Scientist: How does a small protein grip a helical surface made largely of alanine, valine and glycine, with charged side chains along its edges? That is the problem posed by this site on the flagellar protein FlgN from Tsukamurella.

The target is: MTGPAPQLTANEVSMHLLALARELDRLTSALNNEDVELARMSEELKLADARAFLGAEGSVDARKAIAVTQTAELRAAVAVKEAVVRGLIRESKALYARIDVGRTHGVNLRSELKTLGVQP

The starting minibinder is: MTEEDKRQADRLALIGLSEGAEQGMTLAEAIQYIDKQVEDLPFPIFKHTLEKALELLIANPEMTFKGAAPNQ

This is the structural model for those sequences.
Amino acid sequence: MTGPAPQLTANEVSMHLLALARELDRLTSALNNEDVELARMSEELKLADARAFLGAEGSVDARKAIAVTQTAELRAAVAVKEAVVRGLIRESKALYARIDVGRTHGVNLRSELKTLGVQP
Amino acid sequence: MTEEDKRQADRLALIGLSEGAEQGMTLAEAIQYIDKQVEDLPFPIFKHTLEKALELLIANPEMTFKGAAPNQ
Repeated sequence: MTGPAPQLTANEVSMHLLALARELDRLTSALNNEDVELARMSEELKLADARAFLGAEGSVDARKAIAVTQTAELRAAVAVKEAVVRGLIRESKALYARIDVGRTHGVNLRSELKTLGVQP
Repeated sequence: MTEEDKRQADRLALIGLSEGAEQGMTLAEAIQYIDKQVEDLPFPIFKHTLEKALELLIANPEMTFKGAAPNQ
């Protein structure tokens, strides 16, 4: 018995693509929020670093080392935020690829149904 | 996320920090190191691992990293 491969209807493909598009909208909003926070934290780090350097004593190299030490936790927090932004970008790209594959599949399915003479 | 996924992320964060400290990394370098170790995991687990690493750094001042002031 030649069961056709599981056939997704055009409506089922469209509903799946809508769900993926809504998820992409959520990721885009999260990325925008994280980018704004990253910019704020990066500026905060720049100011904290400058204040620590100006308040430190010694050679330029010694003062830089003191500033790095005094801002280490904020620098780590910025690094985490940067990584989260990169992760959101990767997730968004993967979702775009899934949407593109789904669109191609839907087009191929409709083309195959016309070739076989199946009419809605 | 499952509770098992959270426990796995917590272990990965601790292992990565321990390795970074042993290798004499800065805190930021240790975060970048962990990022590379977990970048292929599902995003919720990836995010949890990195955020837990920061939490553990703040909570465990006995971990020694290059250029970090000892917590008093």

Colleague: Every structure and effect here comes from prediction, with no binding measurements behind it. The binder lays its second and third helices along the site, and a loop reaches the target's T69.

Scientist: Take F46P, in the binder's third helix. The phenylalanine rests on the target's A83 and G87.

Colleague: Predicted binding is far weaker, with no reliable docking. Proline removes a broad ring that covers those small residues, and probably distorts the helix too.

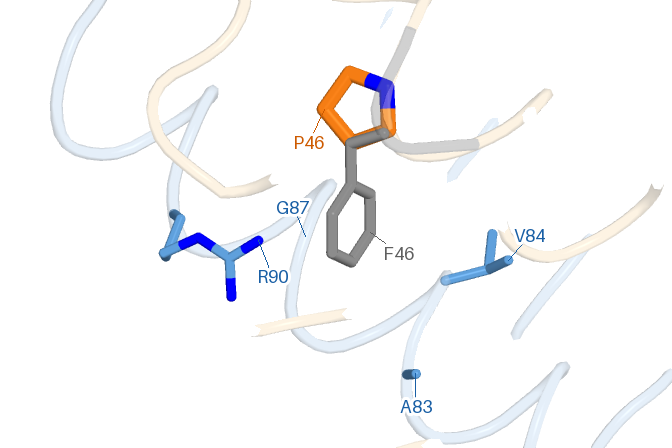
Binder F46P near target A83, V84, G87 and R90, with the old side chain gray, the new one orange and the target's residues blue. Here and below, any dashes link polar atoms that lie close in one sampled model; only those that persist from model to model count as bonds in the text.

Scientist: What about E62L? That loop glutamate has no lasting contact with the target.

Colleague: The modelled interaction gets stronger, and this becomes the working design. The leucine makes no steady contact either. Elsewhere, the binder's L27, F43 and L54 gain packing on the target's E73, E91 and V80, respectively, while binder L50 loosens from target A83. The effect seems indirect, and its cause is unclear.

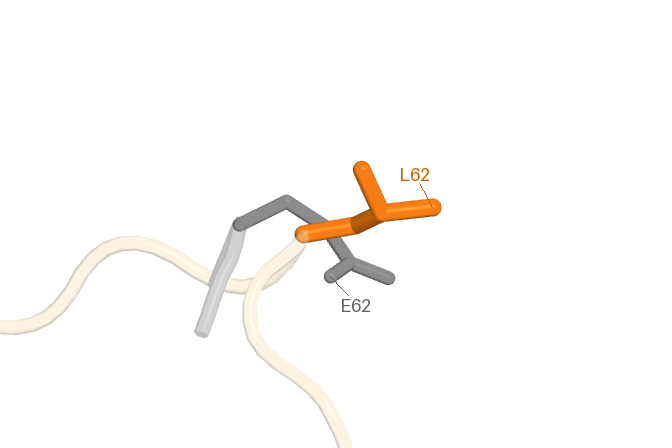
Binder E62L, with no target residue near enough to draw.

Scientist: Next is I31M+F43Q+L50M+A68S. I31 sits on the target's A76, A79 and V80, and F43 on its G87, L88 and E91. L50 grazes target V80 and A83, and A68 target T69 and A72.

Colleague: That is expected to hurt badly, and the pose becomes uncertain. Two well-packed hydrophobic residues change together, so neither can be singled out.

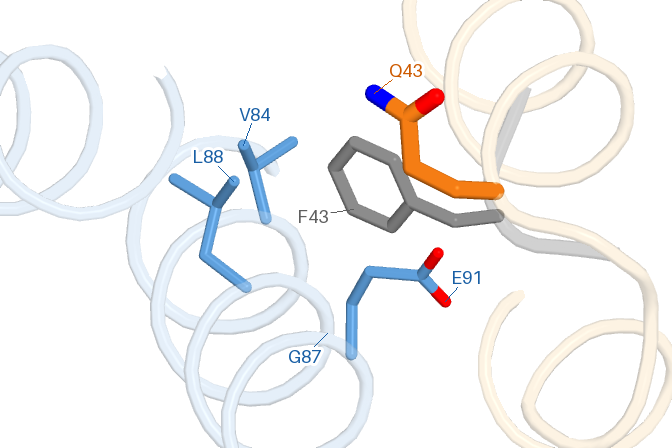
Binder F43Q overlaid on the earlier pose, near target V84, G87, L88 and E91.

Scientist: And D35Q? This second-helix aspartate touches the target's A83 and forms a salt bridge with its R86.

Colleague: Predicted binding is much weaker, without a dependable pose. Glutamine can hydrogen-bond but has no charge, which suggests that the ion pair matters.

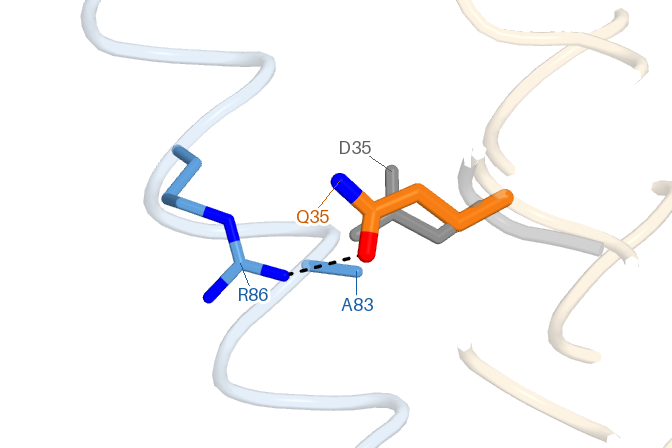
Binder D35Q beside target A83 and R86.

Scientist: How does A69L fare? The binder's A69 shares a backbone-to-backbone hydrogen bond with the target's T69.

Colleague: Predicted binding is about the same, so the working design stands. Leucine packs against that threonine in place of the hydrogen bond, perhaps an even trade.

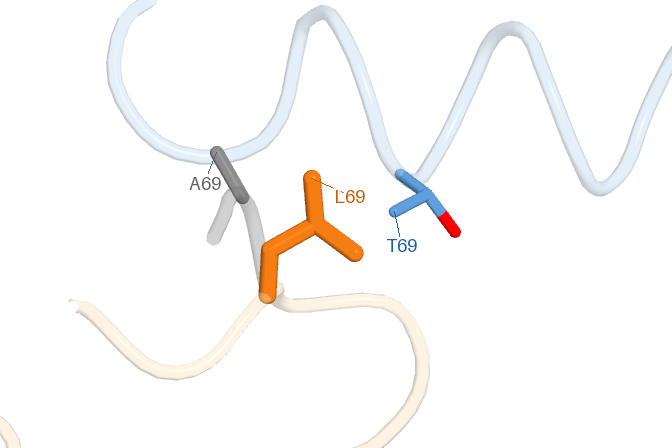
Binder A69L beside target T69.

Scientist: Consider D35Q+L50R+N71D+Q72E. D35 pairs with target R86, and L50 skims target V80 and A83. In the binder's tail, N71 brushes target E73, while Q72 has no regular partner.

Colleague: The modelled interaction gets far weaker, with no trustworthy placement. D35Q does that alone, so this says little about the other replacements.

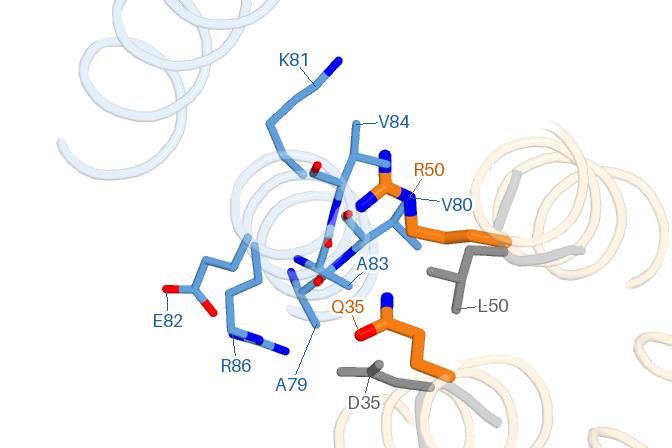
Binder L50R and D35Q overlaid on the earlier pose, near target A79 through V84 and R86.

Scientist: What of F43S+K47R+L50K+E51Q? F43 covers the target's G87, L88 and E91, K47 lies against its V84, and L50 and E51 just reach its V80.

Colleague: This candidate is expected to hurt greatly, and it finds no clear pose. Losing the ring and putting lysine near a nonpolar patch are both plausible causes.

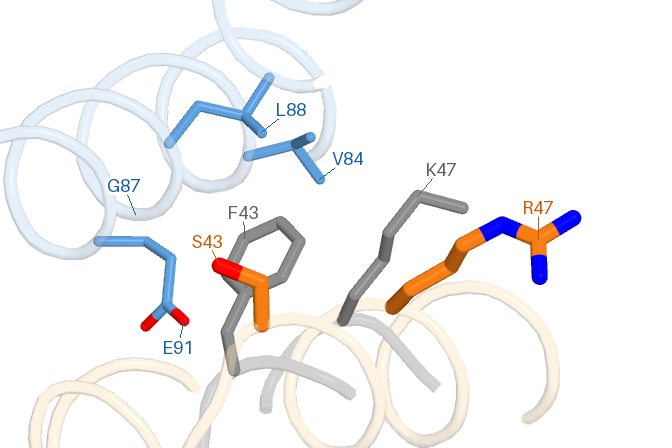
Binder F43S and K47R overlaid on the earlier pose, near target V84, G87, L88 and E91.

Scientist: And I31M by itself, where isoleucine meets the target's A76, A79 and V80?

Colleague: Predicted binding is far weaker, and the docking is unreliable. Methionine is hydrophobic too, but longer and more flexible, so this shallow patch may need isoleucine's compact, branched shape. This replacement could account for the earlier combination containing it.

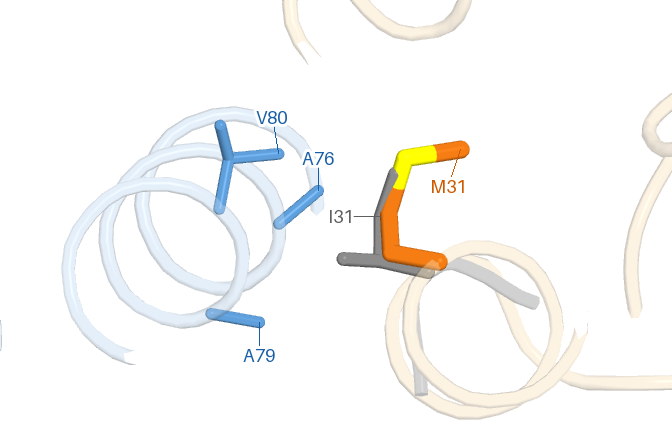
Binder I31M against target A76, A79 and V80.

Scientist: Now F46Y+K47F+L54I+N71S. The old residues touch, in order, the target's A83 and G87; V84; A76, A77 and V80; and, faintly, E73.

Colleague: The modelled interaction gets much weaker, leaving no convincing complex. Three packing residues along one helix change shape at once, and their effects cannot be separated.

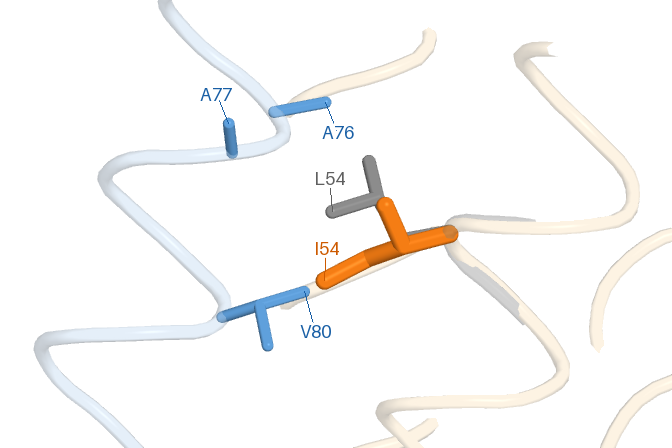
Binder L54I overlaid on the earlier pose, near target A76, A77 and V80.

Scientist: What happens with F46N+A69M+P70L+Q72R? F46 covers target A83 and G87. A69 hydrogen-bonds to target T69, P70 grazes it, and Q72 has no steady contact.

Colleague: Predicted binding is far weaker, with the binder's position unresolved. Small, polar asparagine would cover that patch poorly, though the tail replacements may contribute.

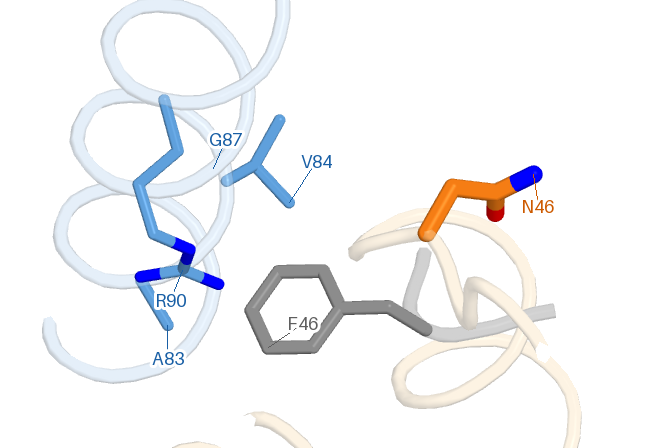
Binder F46N overlaid on the earlier pose, near target A83, V84, G87 and R90.

Scientist: And F46M+L50P+A68E+A69V? F46 and L50 face the stretch around target A83, L50 only loosely. A68 brushes target T69 and A72, and A69 has its backbone bond.

Colleague: These are expected to hurt severely, and no reliable pose emerges. A mid-helix proline and the missing aromatic ring are both suspects.

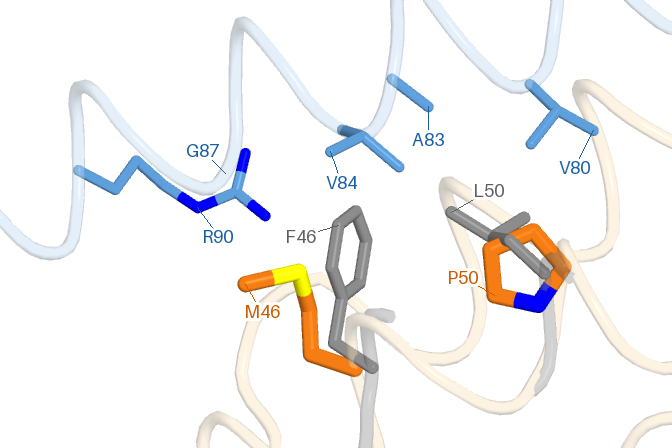
Binder F46M and L50P overlaid on the earlier pose, near target V80, A83, V84, G87 and R90.

Scientist: How about K47N alone? The lysine leans on the target's V84.

Colleague: The modelled interaction gets far weaker, and the pose is in doubt. Lysine's long hydrocarbon stem can pack against valine. Asparagine probably cannot reach as well, and it is less suited to a helix.

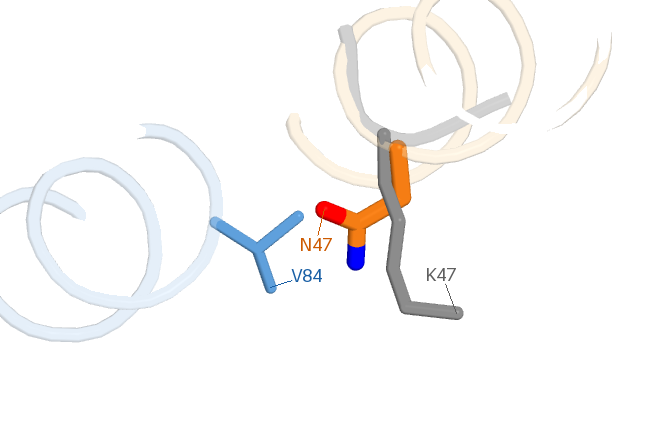
Binder K47N beside target V84.

Scientist: Then A28Y, where a second-helix alanine touches the target's R75?

Colleague: Predicted binding is essentially unchanged, and the replacement is not kept. Tyrosine packs on target R75 and also A79, but binder F43 loses target E91. There seems to be room for bulk, without a net benefit.

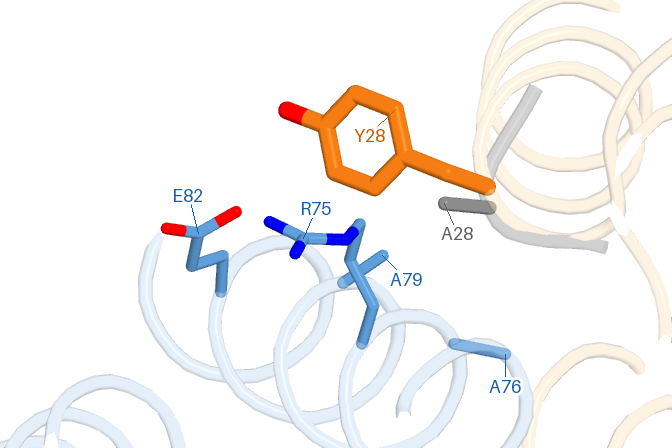
Binder A28Y near target R75, A76, A79 and E82.

Scientist: What does L54R do? The leucine nestles against the target's A76, A77 and V80.

Colleague: It is expected to hurt a great deal, with no credible docking. Arginine likely pushes a charge onto a nonpolar patch that cannot compensate for the water it displaces.

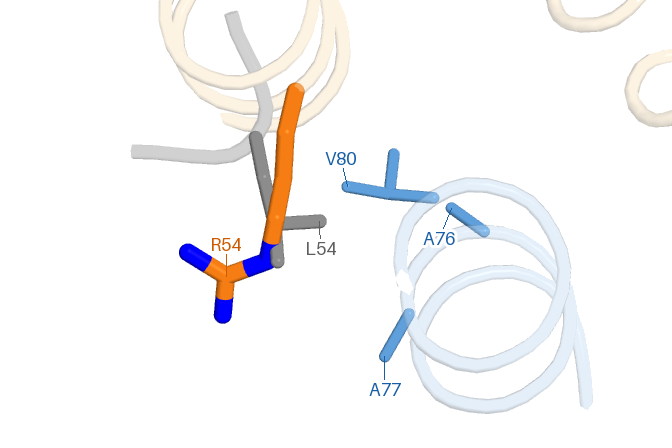
Binder L54R against target A76, A77 and V80.

Scientist: Take A28V+F46Y+H48R+A69V. A28 touches target R75, F46 covers target A83 and G87, H48 has no steady contact, and A69 hydrogen-bonds to target T69.

Colleague: Predicted binding is stronger, and all four replacements enter the working design. V28 stays on target R75, V69 packs on target T69, and R48 still has no steady partner. Y46 keeps the ring's packing and adds a hydrogen bond to the backbone of target A83. No single replacement can take the credit, but F46Y and A69V are evidently tolerated in this setting, despite their earlier combinations.

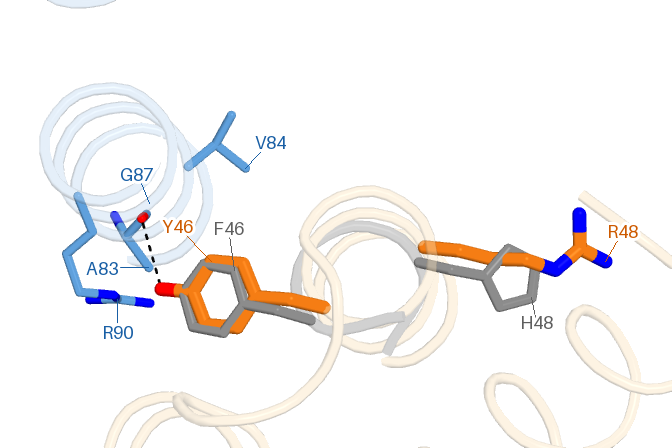
Binder F46Y and H48R, with target A83, V84, G87 and R90.

Scientist: What about reverting with Y46F, given that tyrosine's hydrogen bond and packing?

Colleague: The modelled interaction holds about level, so Y46 stays. Phenylalanine still covers target A83 and G87 without the hydrogen bond. The ring appears to be what counts, and the hydroxyl is unlikely to explain the preceding gain.

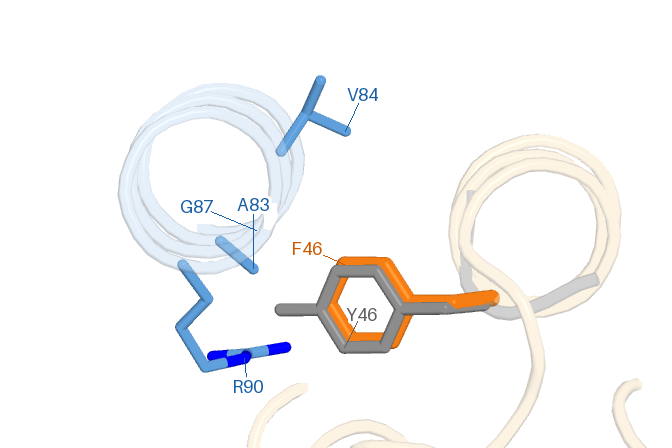
Binder Y46F near target A83, V84, G87 and R90.

Scientist: And V28E+Y46S+L50V+E51I? V28 touches target R75, and Y46 packs on target A83 and G87 with its hydrogen bond. L50 skims target V80 and A83, and E51 target V80 and V84.

Colleague: Predicted binding is far weaker, with no well-defined pose. Glutamate might pair with target R75, but any such benefit is outweighed, plausibly by the lost ring or by two beta-branched residues straining the third helix.

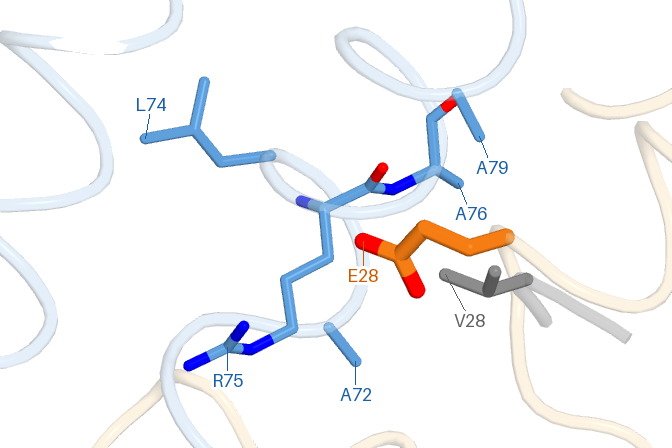
Binder V28E overlaid on the earlier pose, near target A72, L74, R75, A76 and A79.

Scientist: Which design comes out best overall?

Colleague: The one carrying A28V+F46Y+H48R+E62L+A69V. Its predicted binding is far stronger than the start's, and its interface is modelled with confidence.

Its sequence is: MTEEDKRQADRLALIGLSEGAEQGMTLVEAIQYIDKQVEDLPFPIYKRTLEKALELLIANPLMTFKGAVPNQ

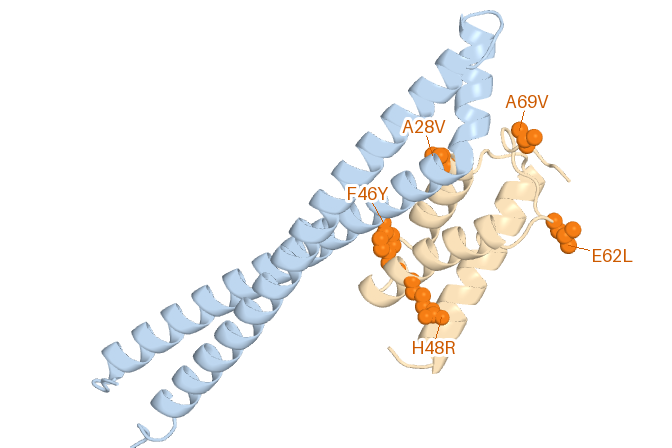
The final complex, with the target pale blue, the binder pale orange and side chains that differ from the start as orange spheres.

Scientist: So what does this target want from a binder?

Colleague: The predictions favor close-fitting nonpolar cover for its small helical residues. That means isoleucine at binder position 31 over target A79 and V80, leucine at 54 over target A76 and A77, and an aromatic ring at 46 over target A83 and G87. They also favor lysine's long stem at 47 against target V84, and aspartate at 35 to pair with target R86.

The binder's L27 and F43 extend the packing toward either end, though neither is varied alone. The backbones of binder E39 and G67 hydrogen-bond to target R90 and T69. Binder positions 28 and 69 accept larger uncharged side chains, and leucine at 62 is expected to help from outside the interface.

The things to avoid are proline in the contact helix, charge on the nonpolar patch, neutralizing the aspartate and shortening the lysine. Even a similar hydrophobic residue, such as methionine at 31, can be a poor substitute in these predictions.